Engineer: The target is a DUF7352 domain-containing protein from Pseudomonadota, possibly just one domain of it: MTSTVWKATLQLRDVQDITVPEGAEMLTAREQHGQVCVWFKCDPLALKVKRRIALVGTGHPAPDDARYLGSAHLDGGHLILHVFERGAS

The starting binder is a nanobody: QVQLQESGGGLVQAGGSLRLSCAASGTLDNIISRGWYRQAPGKERELVASIFKGGSTNYADSVKGRFTISRDNAKNTVYLQMNSLKPEDTAVYYCAVLRWGSGPDGRLKDYWGQGTQVTVSS

A model of the two together, with the target as the first chain:
């Protein structure tokens, strides 16, 4: 099986689902070109499943039972969004 | 509550220009960004242009160099200058506001206008 790294571009929503190959390993979340992105290692031939992502502002409640993926620094540092995968512990 | 009113849409020949306006009213504190989205029949709504509170802008690749977003904070209004229009720009254009919700939960909230039709004839 050949693994690869794919990218998903997130919407600016507090909770959203992304579609990724089953078994994808979430690597990191960062800003790229003004957008919030998540990179993951995956088998491109695996069936697609949905994974739930939360965006949280600094000083706001963070989700319980969630895995931190990284933070995106937007708008010259005026907006910081912390990215979590929900339903993962 | 945020109310958004779009104006400036219409019918224009290819190569022409239009300027969209979006006036906002209601609860306008804690704005993160303002922007324009469009939806053509049978397609998903897509970002056209956005401007963050701090002034950073984003554009869809398909409109870069042709469209310009700007704002007048005193009037709580954003504009989309659309130049060199093409038939593929035909869509309903929606104004949107993203803000932090009030209270301790701090959730992201988005608000949408009713949309304005832009039709570009060949």
């Amino acid at each position: 099986m050949t693994s690869t790294v794919w990218k998903a571009t997130l919407q600016l929503r507090d909770v959203q689902d992304i579609t990724v190959p089953e078994g994808a390993e979430m690597l990191t979340a960062r800003e790229q070109h003004g957008q919030v992105c998540v990179w993951f290692k995956c088998d491109p031939l695996a069936l697609k499943v949905k994974r739930r992502i939360a965006l949280v502002g600094t000083g706001h409640p963070a989700p319980d039972d969630a895995r931190y993926l990284g933070s995106a620094h937007l708008d010259g540092g005026h907006l910081i969004l912390h990215v979590f995968e929900r339903g993962a512990s | 509550q945020v109310q958004l009113q779009e104006s400036g849409g219409g019918l224009v020949q290819a190569g022409g220009s239009l300027r969209l306006s979006c006036a906002a009213s209601g609860t306008l504190d804690n704005i993160i960004s303002r922007g324009w989205y469009r939806q053509a029949p049978g397609k998903e709504r897509e970002l056209v242009a956005s401007i963050f509170k701090g002034g950073s802008t984003n554009y869809a690749d398909s409109v870069k160099g042709r469209f310009t977003i700007s704002r007048d904070n005193a009037k709580n209004t954003v504009y989309l200058q659309m130049n060199s229009l093409k038939p593929e720009d035909t869509a309903v254009y929606y104004c949107a506001v993203l803000r932090w919700g009030s209270g301790p939960d701090g959730r992201l909230k988005d608000y949408w206008g009713q949309g304005t039709q832009v039709t570009v004839s060949s």

How does it sit?

Analyst: All structures and binding effects here are computed, not measured in a laboratory. Numbering runs sequentially along each chain, with no antibody scheme.

In the binder's CDR2, Gly54, Gly55 and Ser56 hydrogen-bond through their backbones to target Asp75, while Phe52 rests against target Leu12, Asp75 and Leu79. In CDR3, Trp100 covers target Gly57, His60, Leu79 and Leu81, Arg107 forms a salt bridge with target Asp14, and Leu108 lies against target Arg13 and Asp14.

Engineer: What does D29S/S56A/W100R do?

Analyst: Binder Asp29 has no stable contact, Ser56 bonds to target Asp75, and Trp100 covers that largely nonpolar patch. Predicted affinity decreases sharply. Arg100 hydrogen-bonds to target His60 but abandons Gly57 and both leucines, and Ala56 lacks the hydroxyl that bonded to Asp75. Losing the tryptophan's packing is the likeliest cause, though it isn't tested alone.

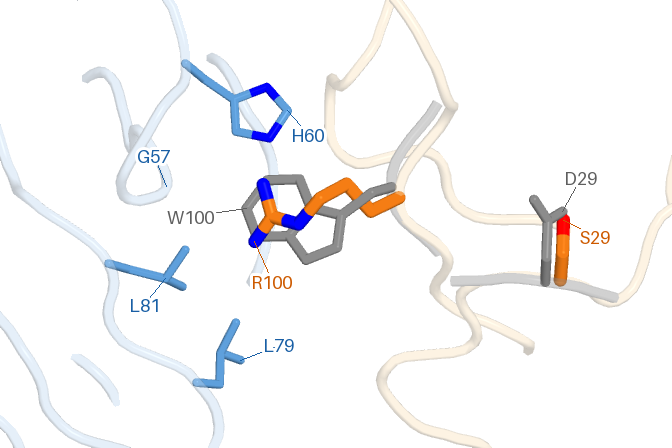
W100R and D29S with target Gly57, His60, Leu79 and Leu81, showing old side chains in gray, new ones in orange and target residues in blue. Only one of the repeated predictions is pictured each time, with dashes for its possible hydrogen bonds; the text follows the consensus of the predictions, so the two can differ.

Engineer: And S56T alone?

Analyst: Ser56 holds target Asp75 through both backbone and hydroxyl. The design performs about like the start in silico. Threonine keeps both bonds, so its extra methyl seems tolerated, although binder Gly55 and Asn58 lose their hydrogen bonds. The start remains the best design so far.

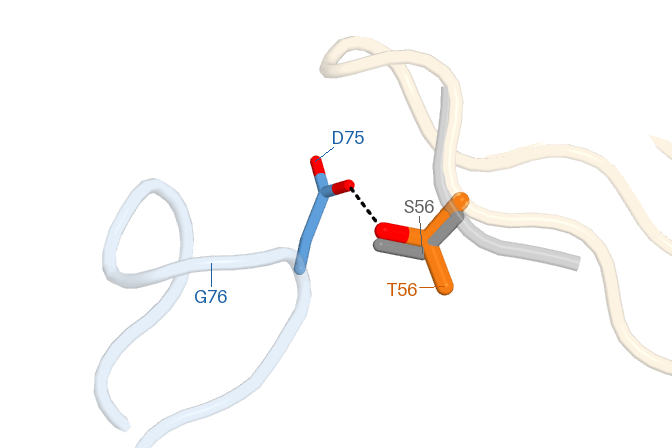
S56T beside target Asp75 and Gly76.

Engineer: What about F52E/G54S/G106S?

Analyst: Phe52 contacts target Leu12, Asp75 and Leu79, and the glycine backbones bond to target Asp75 and His60 respectively. By the model, this design is far less likely to bind. It has no reliable placement, so there are no new contacts to read. Plausibly, glutamate suits neither the leucines nor the negative Asp75.

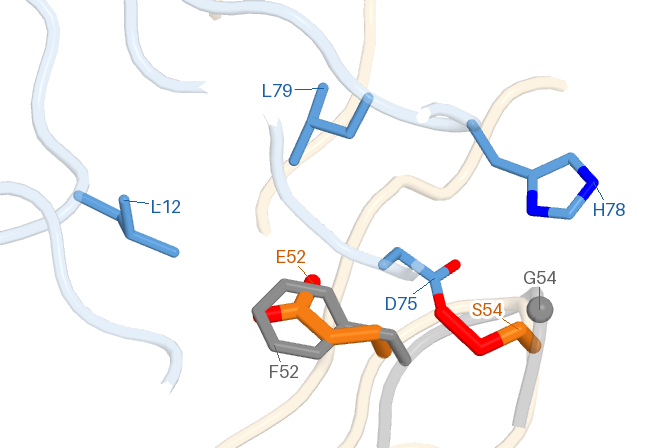
F52E and G54S with target Leu12, Asp75, His78 and Leu79.

Engineer: How does S33A/S56Q/L108F fare?

Analyst: Binder Ser33 makes no lasting contact, Ser56 bonds to target Asp75, and Leu108 meets target Arg13 and Asp14. It outperforms the start in silico and becomes the best design so far. Phe108 also reaches target Leu12 and Leu81, and its backbone bonds to Asp14, though binder Arg107 loses its salt bridge. Gln56 bonds to the backbone of target Asp75. The ring may fill a nonpolar space more fully, but the mutations' shares can't be separated.

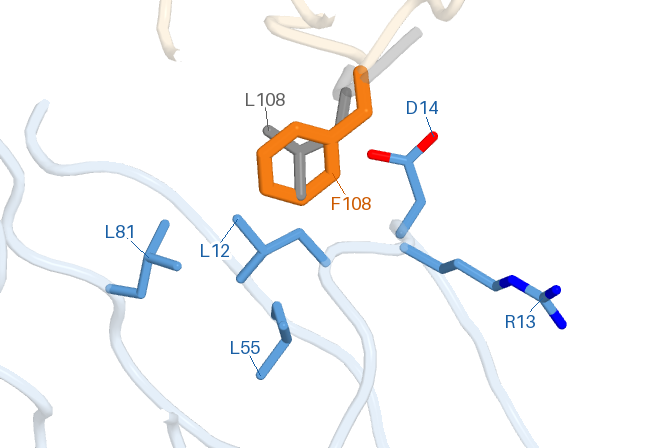
L108F among target Leu12, Arg13, Asp14, Leu55 and Leu81.

Engineer: From there, what about A33M/Q56S/F108L?

Analyst: Ala33 has no stable contact, Gln56 holds target Asp75, and Phe108 spans target Leu12 to Asp14 and Leu81. Predicted affinity is about unchanged, and the mutations aren't kept. Met33 grazes target Leu12, Ser56 bonds to Asp75, and Leu108 trades Leu12 and Leu81 for target Leu55. Binder Arg107 regains its salt bridge, perhaps compensating. This cautions against crediting the earlier gain to phenylalanine alone.

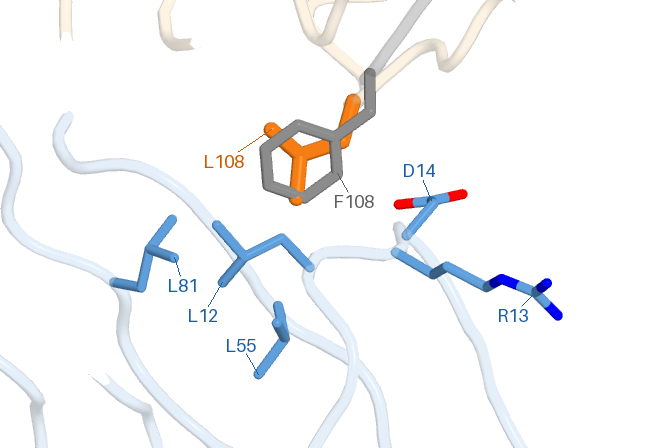
F108L among target Leu12, Arg13, Asp14, Leu55 and Leu81.

Engineer: What happens with G54F?

Analyst: Gly54 offers only a backbone bond to target Asp75. Predicted affinity increases, making this the best design so far. Phe54 keeps that bond and lies against target Asp75 and His78. Elsewhere, binder Phe52 reaches target Leu74, Lys53 adds a backbone bond to Asp75, and Arg107 recovers its salt bridge. This mutation stands alone, so it earns the credit, probably by adding packing while preserving the backbone's grip.

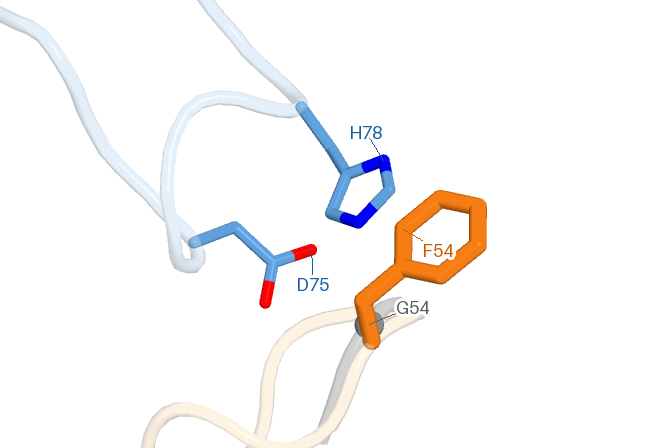
G54F beside target Asp75 and His78.

Engineer: And K53Y/N58Q/R107Y?

Analyst: Lys53 bonds through its backbone to target Asp75, Asn58 rests on target Gly34, and Arg107 pairs with target Asp14. The design underperforms by a wide margin in silico, and the binder shifts position. Tyr53 keeps the backbone bond, while Gln58 only brushes target Gly34 and Gln35. Tyr107 contacts target His60 and makes a backbone bond to Asp14, but cannot form a salt bridge. The missing charge may matter, though the shift blurs the cause.

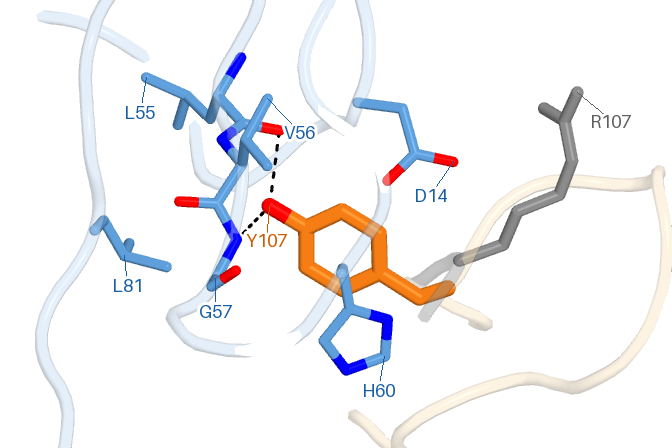
R107Y with target Asp14, His60 and nearby residues.

Engineer: What does F52Q/K53Y/F108E give?

Analyst: Both phenylalanines lie against target leucines, Phe108 also meets target Arg13 and Asp14, and Lys53 bonds to target Asp75. Binding is far less likely, by the model, and no dependable arrangement emerges. My inference is that polar side chains serve the leucines poorly, and that Glu108 may repel target Asp14.

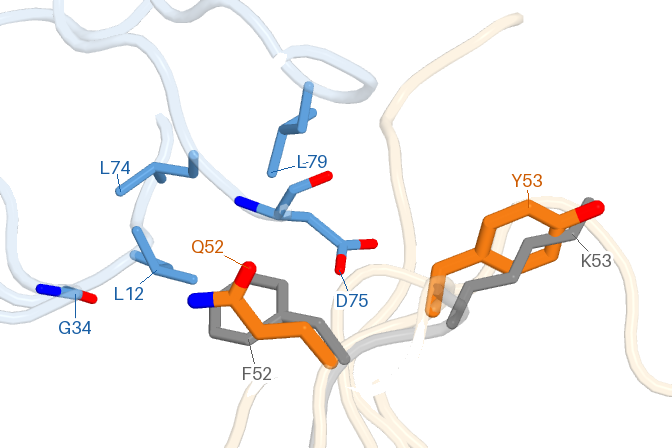
F52Q and K53Y laid onto the earlier design's pose, with target Leu12, Leu74, Asp75 and Leu79.

Engineer: How about F52L/P104Y/F108N?

Analyst: Phe52 touches target Leu12, Leu74, Asp75 and Leu79, Pro104 skims target Pro61, and Phe108 covers target Leu12 to Asp14 and Leu81. There is a large decrease in predicted affinity. Leu52 retains only Leu74 and Asp75, Asn108 just grazes Arg13, and binder Leu98 and Arg107 lose their contacts. Tyr104 settles against Pro61, and binder Ile32 against Leu12, but these apparently cannot replace what the two phenylalanines supplied.

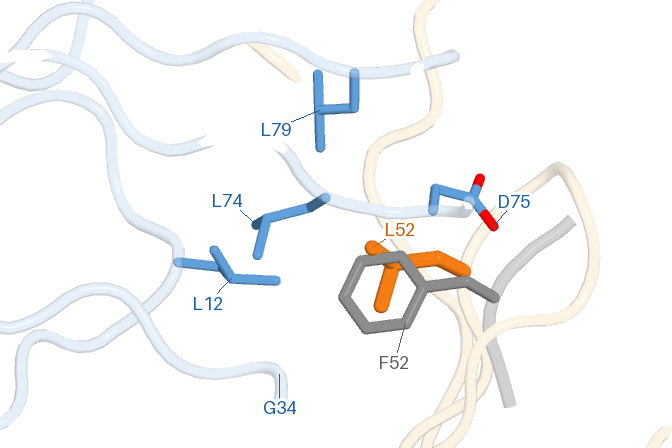
F52L with target Leu12, Leu74, Asp75 and Leu79.

Engineer: What about G55R?

Analyst: Binder Gly55 makes a backbone bond to target Asp75. The design is about level with the best so far in silico, and glycine stays. Arg55 makes the same bond and nothing more, suggesting that a positive charge near an aspartate adds little unless it actually engages.

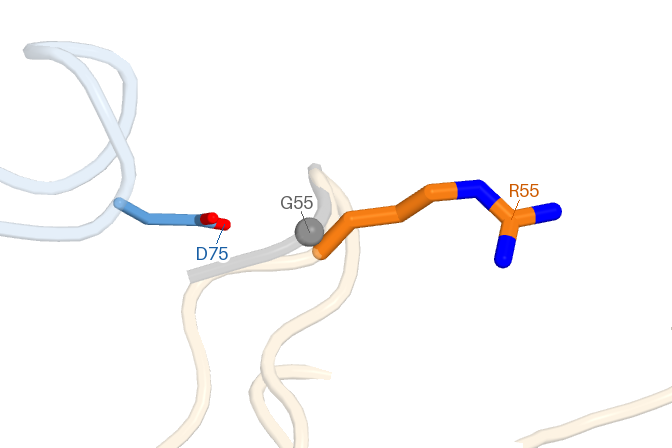
G55R beside target Asp75.

Engineer: And Q56E/P104W/R107K?

Analyst: Gln56 bonds to the backbones of target Gly34 and Asp75, Pro104 skims target Pro61, and Arg107 pairs with target Asp14. Predicted affinity decreases. Glu56 still bonds to Asp75 but puts a negative charge close to it and to target Glu31. Trp104 makes only glancing contacts, Lys107 scarcely reaches Asp14, and binder Phe108 loses its backbone bond. Repulsion and the missing salt bridge may both contribute.

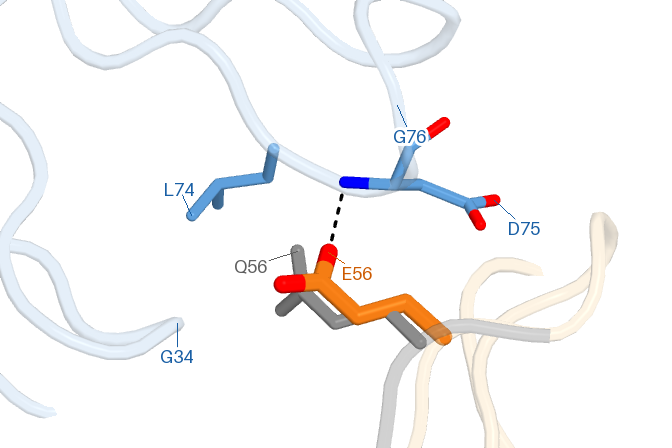
Q56E with target Gly34, Leu74, Asp75 and Gly76.

Engineer: What does N58A/G106R/F108W do?

Analyst: Asn58 rests on target Gly34, Gly106 brushes target Asp14 and His60, and Phe108 covers target Leu12 to Asp14 and Leu81. This design is more likely to bind, by the model, and is now the best so far. Trp108 keeps the phenylalanine's contacts and adds target Leu55. Arg106 lies against target Pro61, Ala58 still meets Gly34, and binder Gln56 gains a hydrogen bond to target Glu31. The larger ring plausibly fills the leucine-lined site better, though the other mutations may share the credit.

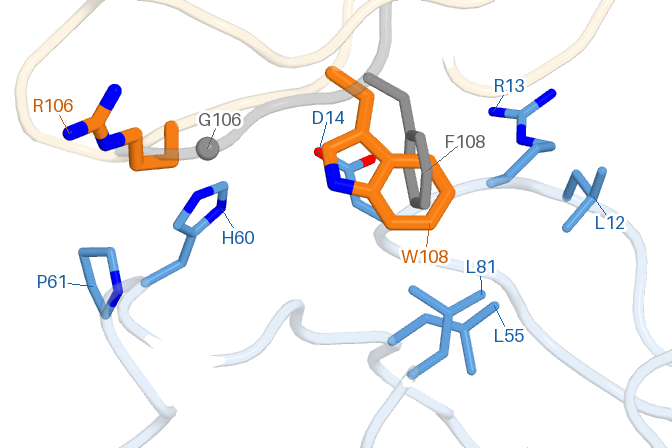
F108W and G106R with target Leu12, Asp14, Leu55, Pro61 and Leu81.

Engineer: How does D105S fare?

Analyst: Binder Asp105 has no lasting contact with the target. Predicted affinity holds about steady, so aspartate stays. Ser105 finds no partner either, which probably explains the indifference.

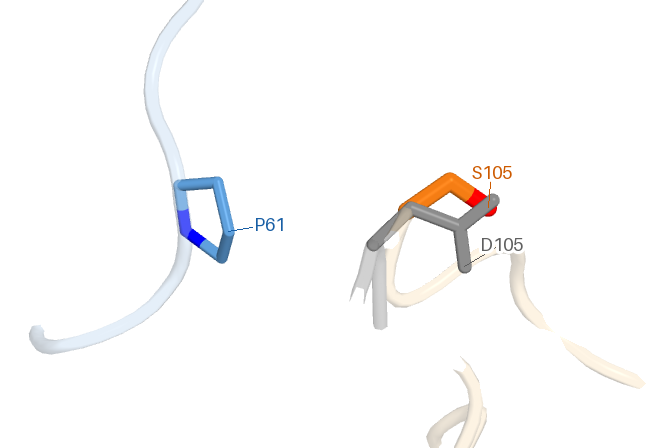
D105S with target Pro61.

Engineer: What about F54G/R106G/W108L?

Analyst: Phe54 lies on target Asp75 and His78, Arg106 on target Pro61, and Trp108 in the leucine-lined site. The design underperforms the best so far in silico. The glycines offer only backbone bonds, Leu108 touches just target Asp14, and binder Lys53 loses its bond to Asp75. Binder Ile32 and Leu47 pick up contacts, but seemingly too little to offset the lost packing.

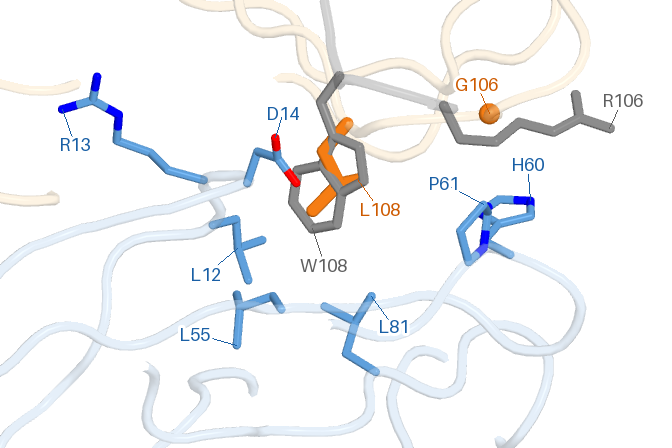
W108L and R106G with target Leu12, Asp14, Leu55, His60, Pro61 and Leu81.

Engineer: And D105G/R107S/W108Y?

Analyst: Asp105 has no stable partner, Arg107 pairs with target Asp14, and Trp108 reaches target Leu12, Leu55 and Leu81. The model makes this one less likely to bind. Tyr108 keeps target Arg13 and Asp14 but misses the leucines, while Gly105 and Ser107 only graze the target. Binder Trp100 loses target Gly57, and Arg106 loses Pro61. Not every aromatic ring may suit position 108, although the lost salt bridge could also explain the result.

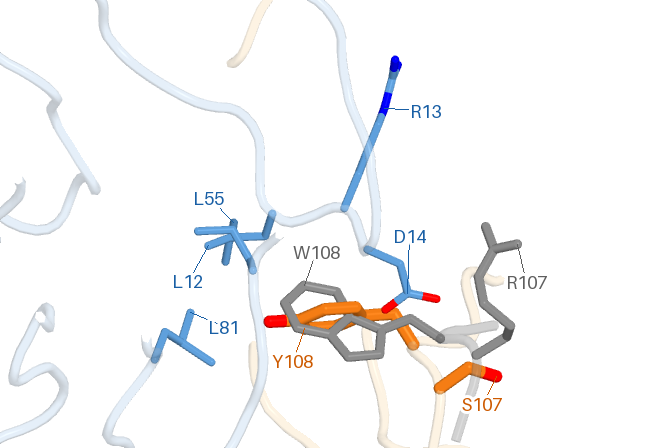
W108Y and R107S with target Leu12, Arg13, Asp14, Leu55 and Leu81.

Engineer: What happens with Q56S/D105Y/W108L?

Analyst: Gln56 bonds to target Glu31 and Asp75, Asp105 is unengaged, and Trp108 fills its site. Predicted affinity decreases. Ser56 holds Asp75 but not Glu31, and Leu108 gives up target Leu12, Leu81 and the backbone bond to Asp14. Tyr105 takes over target Pro61 from binder Arg106, whose backbone now bonds to target His60. The shorter reach at positions 56 and 108 is a likely cause.

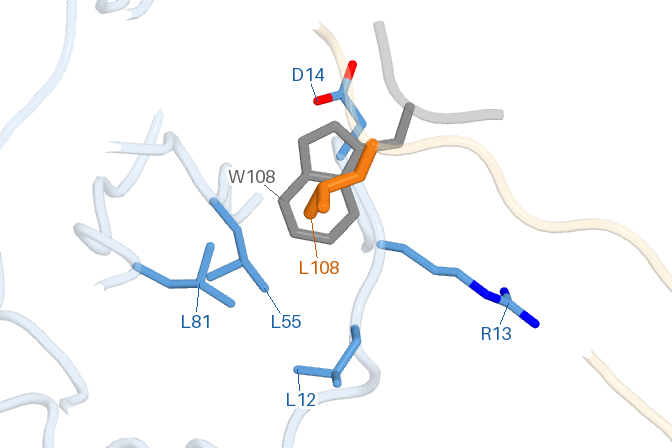
W108L among target Leu12, Arg13, Asp14, Leu55 and Leu81.

Engineer: Which design is best overall?

Analyst: The one carrying S33A/G54F/S56Q/N58A/G106R/L108W. It far outperforms the start in silico, and its interface is predicted with confidence: QVQLQESGGGLVQAGGSLRLSCAASGTLDNIIARGWYRQAPGKERELVASIFKFGQTAYADSVKGRFTISRDNAKNTVYLQMNSLKPEDTAVYYCAVLRWGSGPDRRWKDYWGQGTQVTVSS

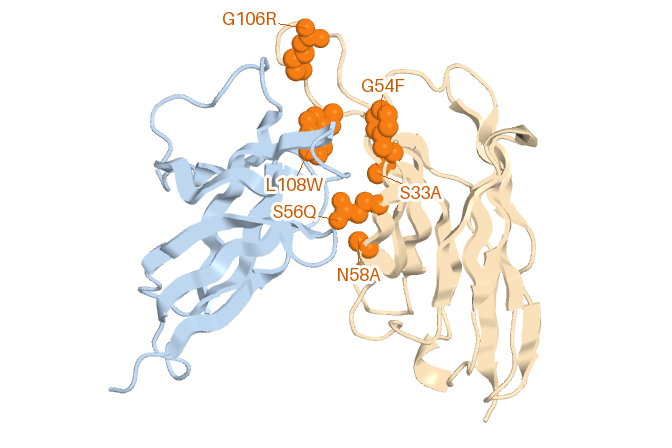
The final complex, with the target pale blue, the binder pale orange and side chains that differ from the start as orange spheres.

Engineer: So what does this target want from a binder?

Analyst: The predictions favor a CDR2 whose backbone, from position 53 to 56, hydrogen-bonds to target Asp75. Around that grip, they favor Phe52 against the target's leucines, a neutral hydrogen-bonding side chain at 56, and Phe54 against target His78, the only gain traced to a single mutation. In CDR3, they favor Trp100 over target Leu79 and Leu81, Arg107 paired with target Asp14, and a large hydrophobic ring at 108, with tryptophan reaching the most surface. Binder positions 55 and 105 appear tolerant.

Judging from combined mutations, the predictions argue against charged or small polar side chains at 52, 100 and 108, against replacing Arg107, even with lysine, and against acidic residues near target Asp14, Glu31 or Asp75.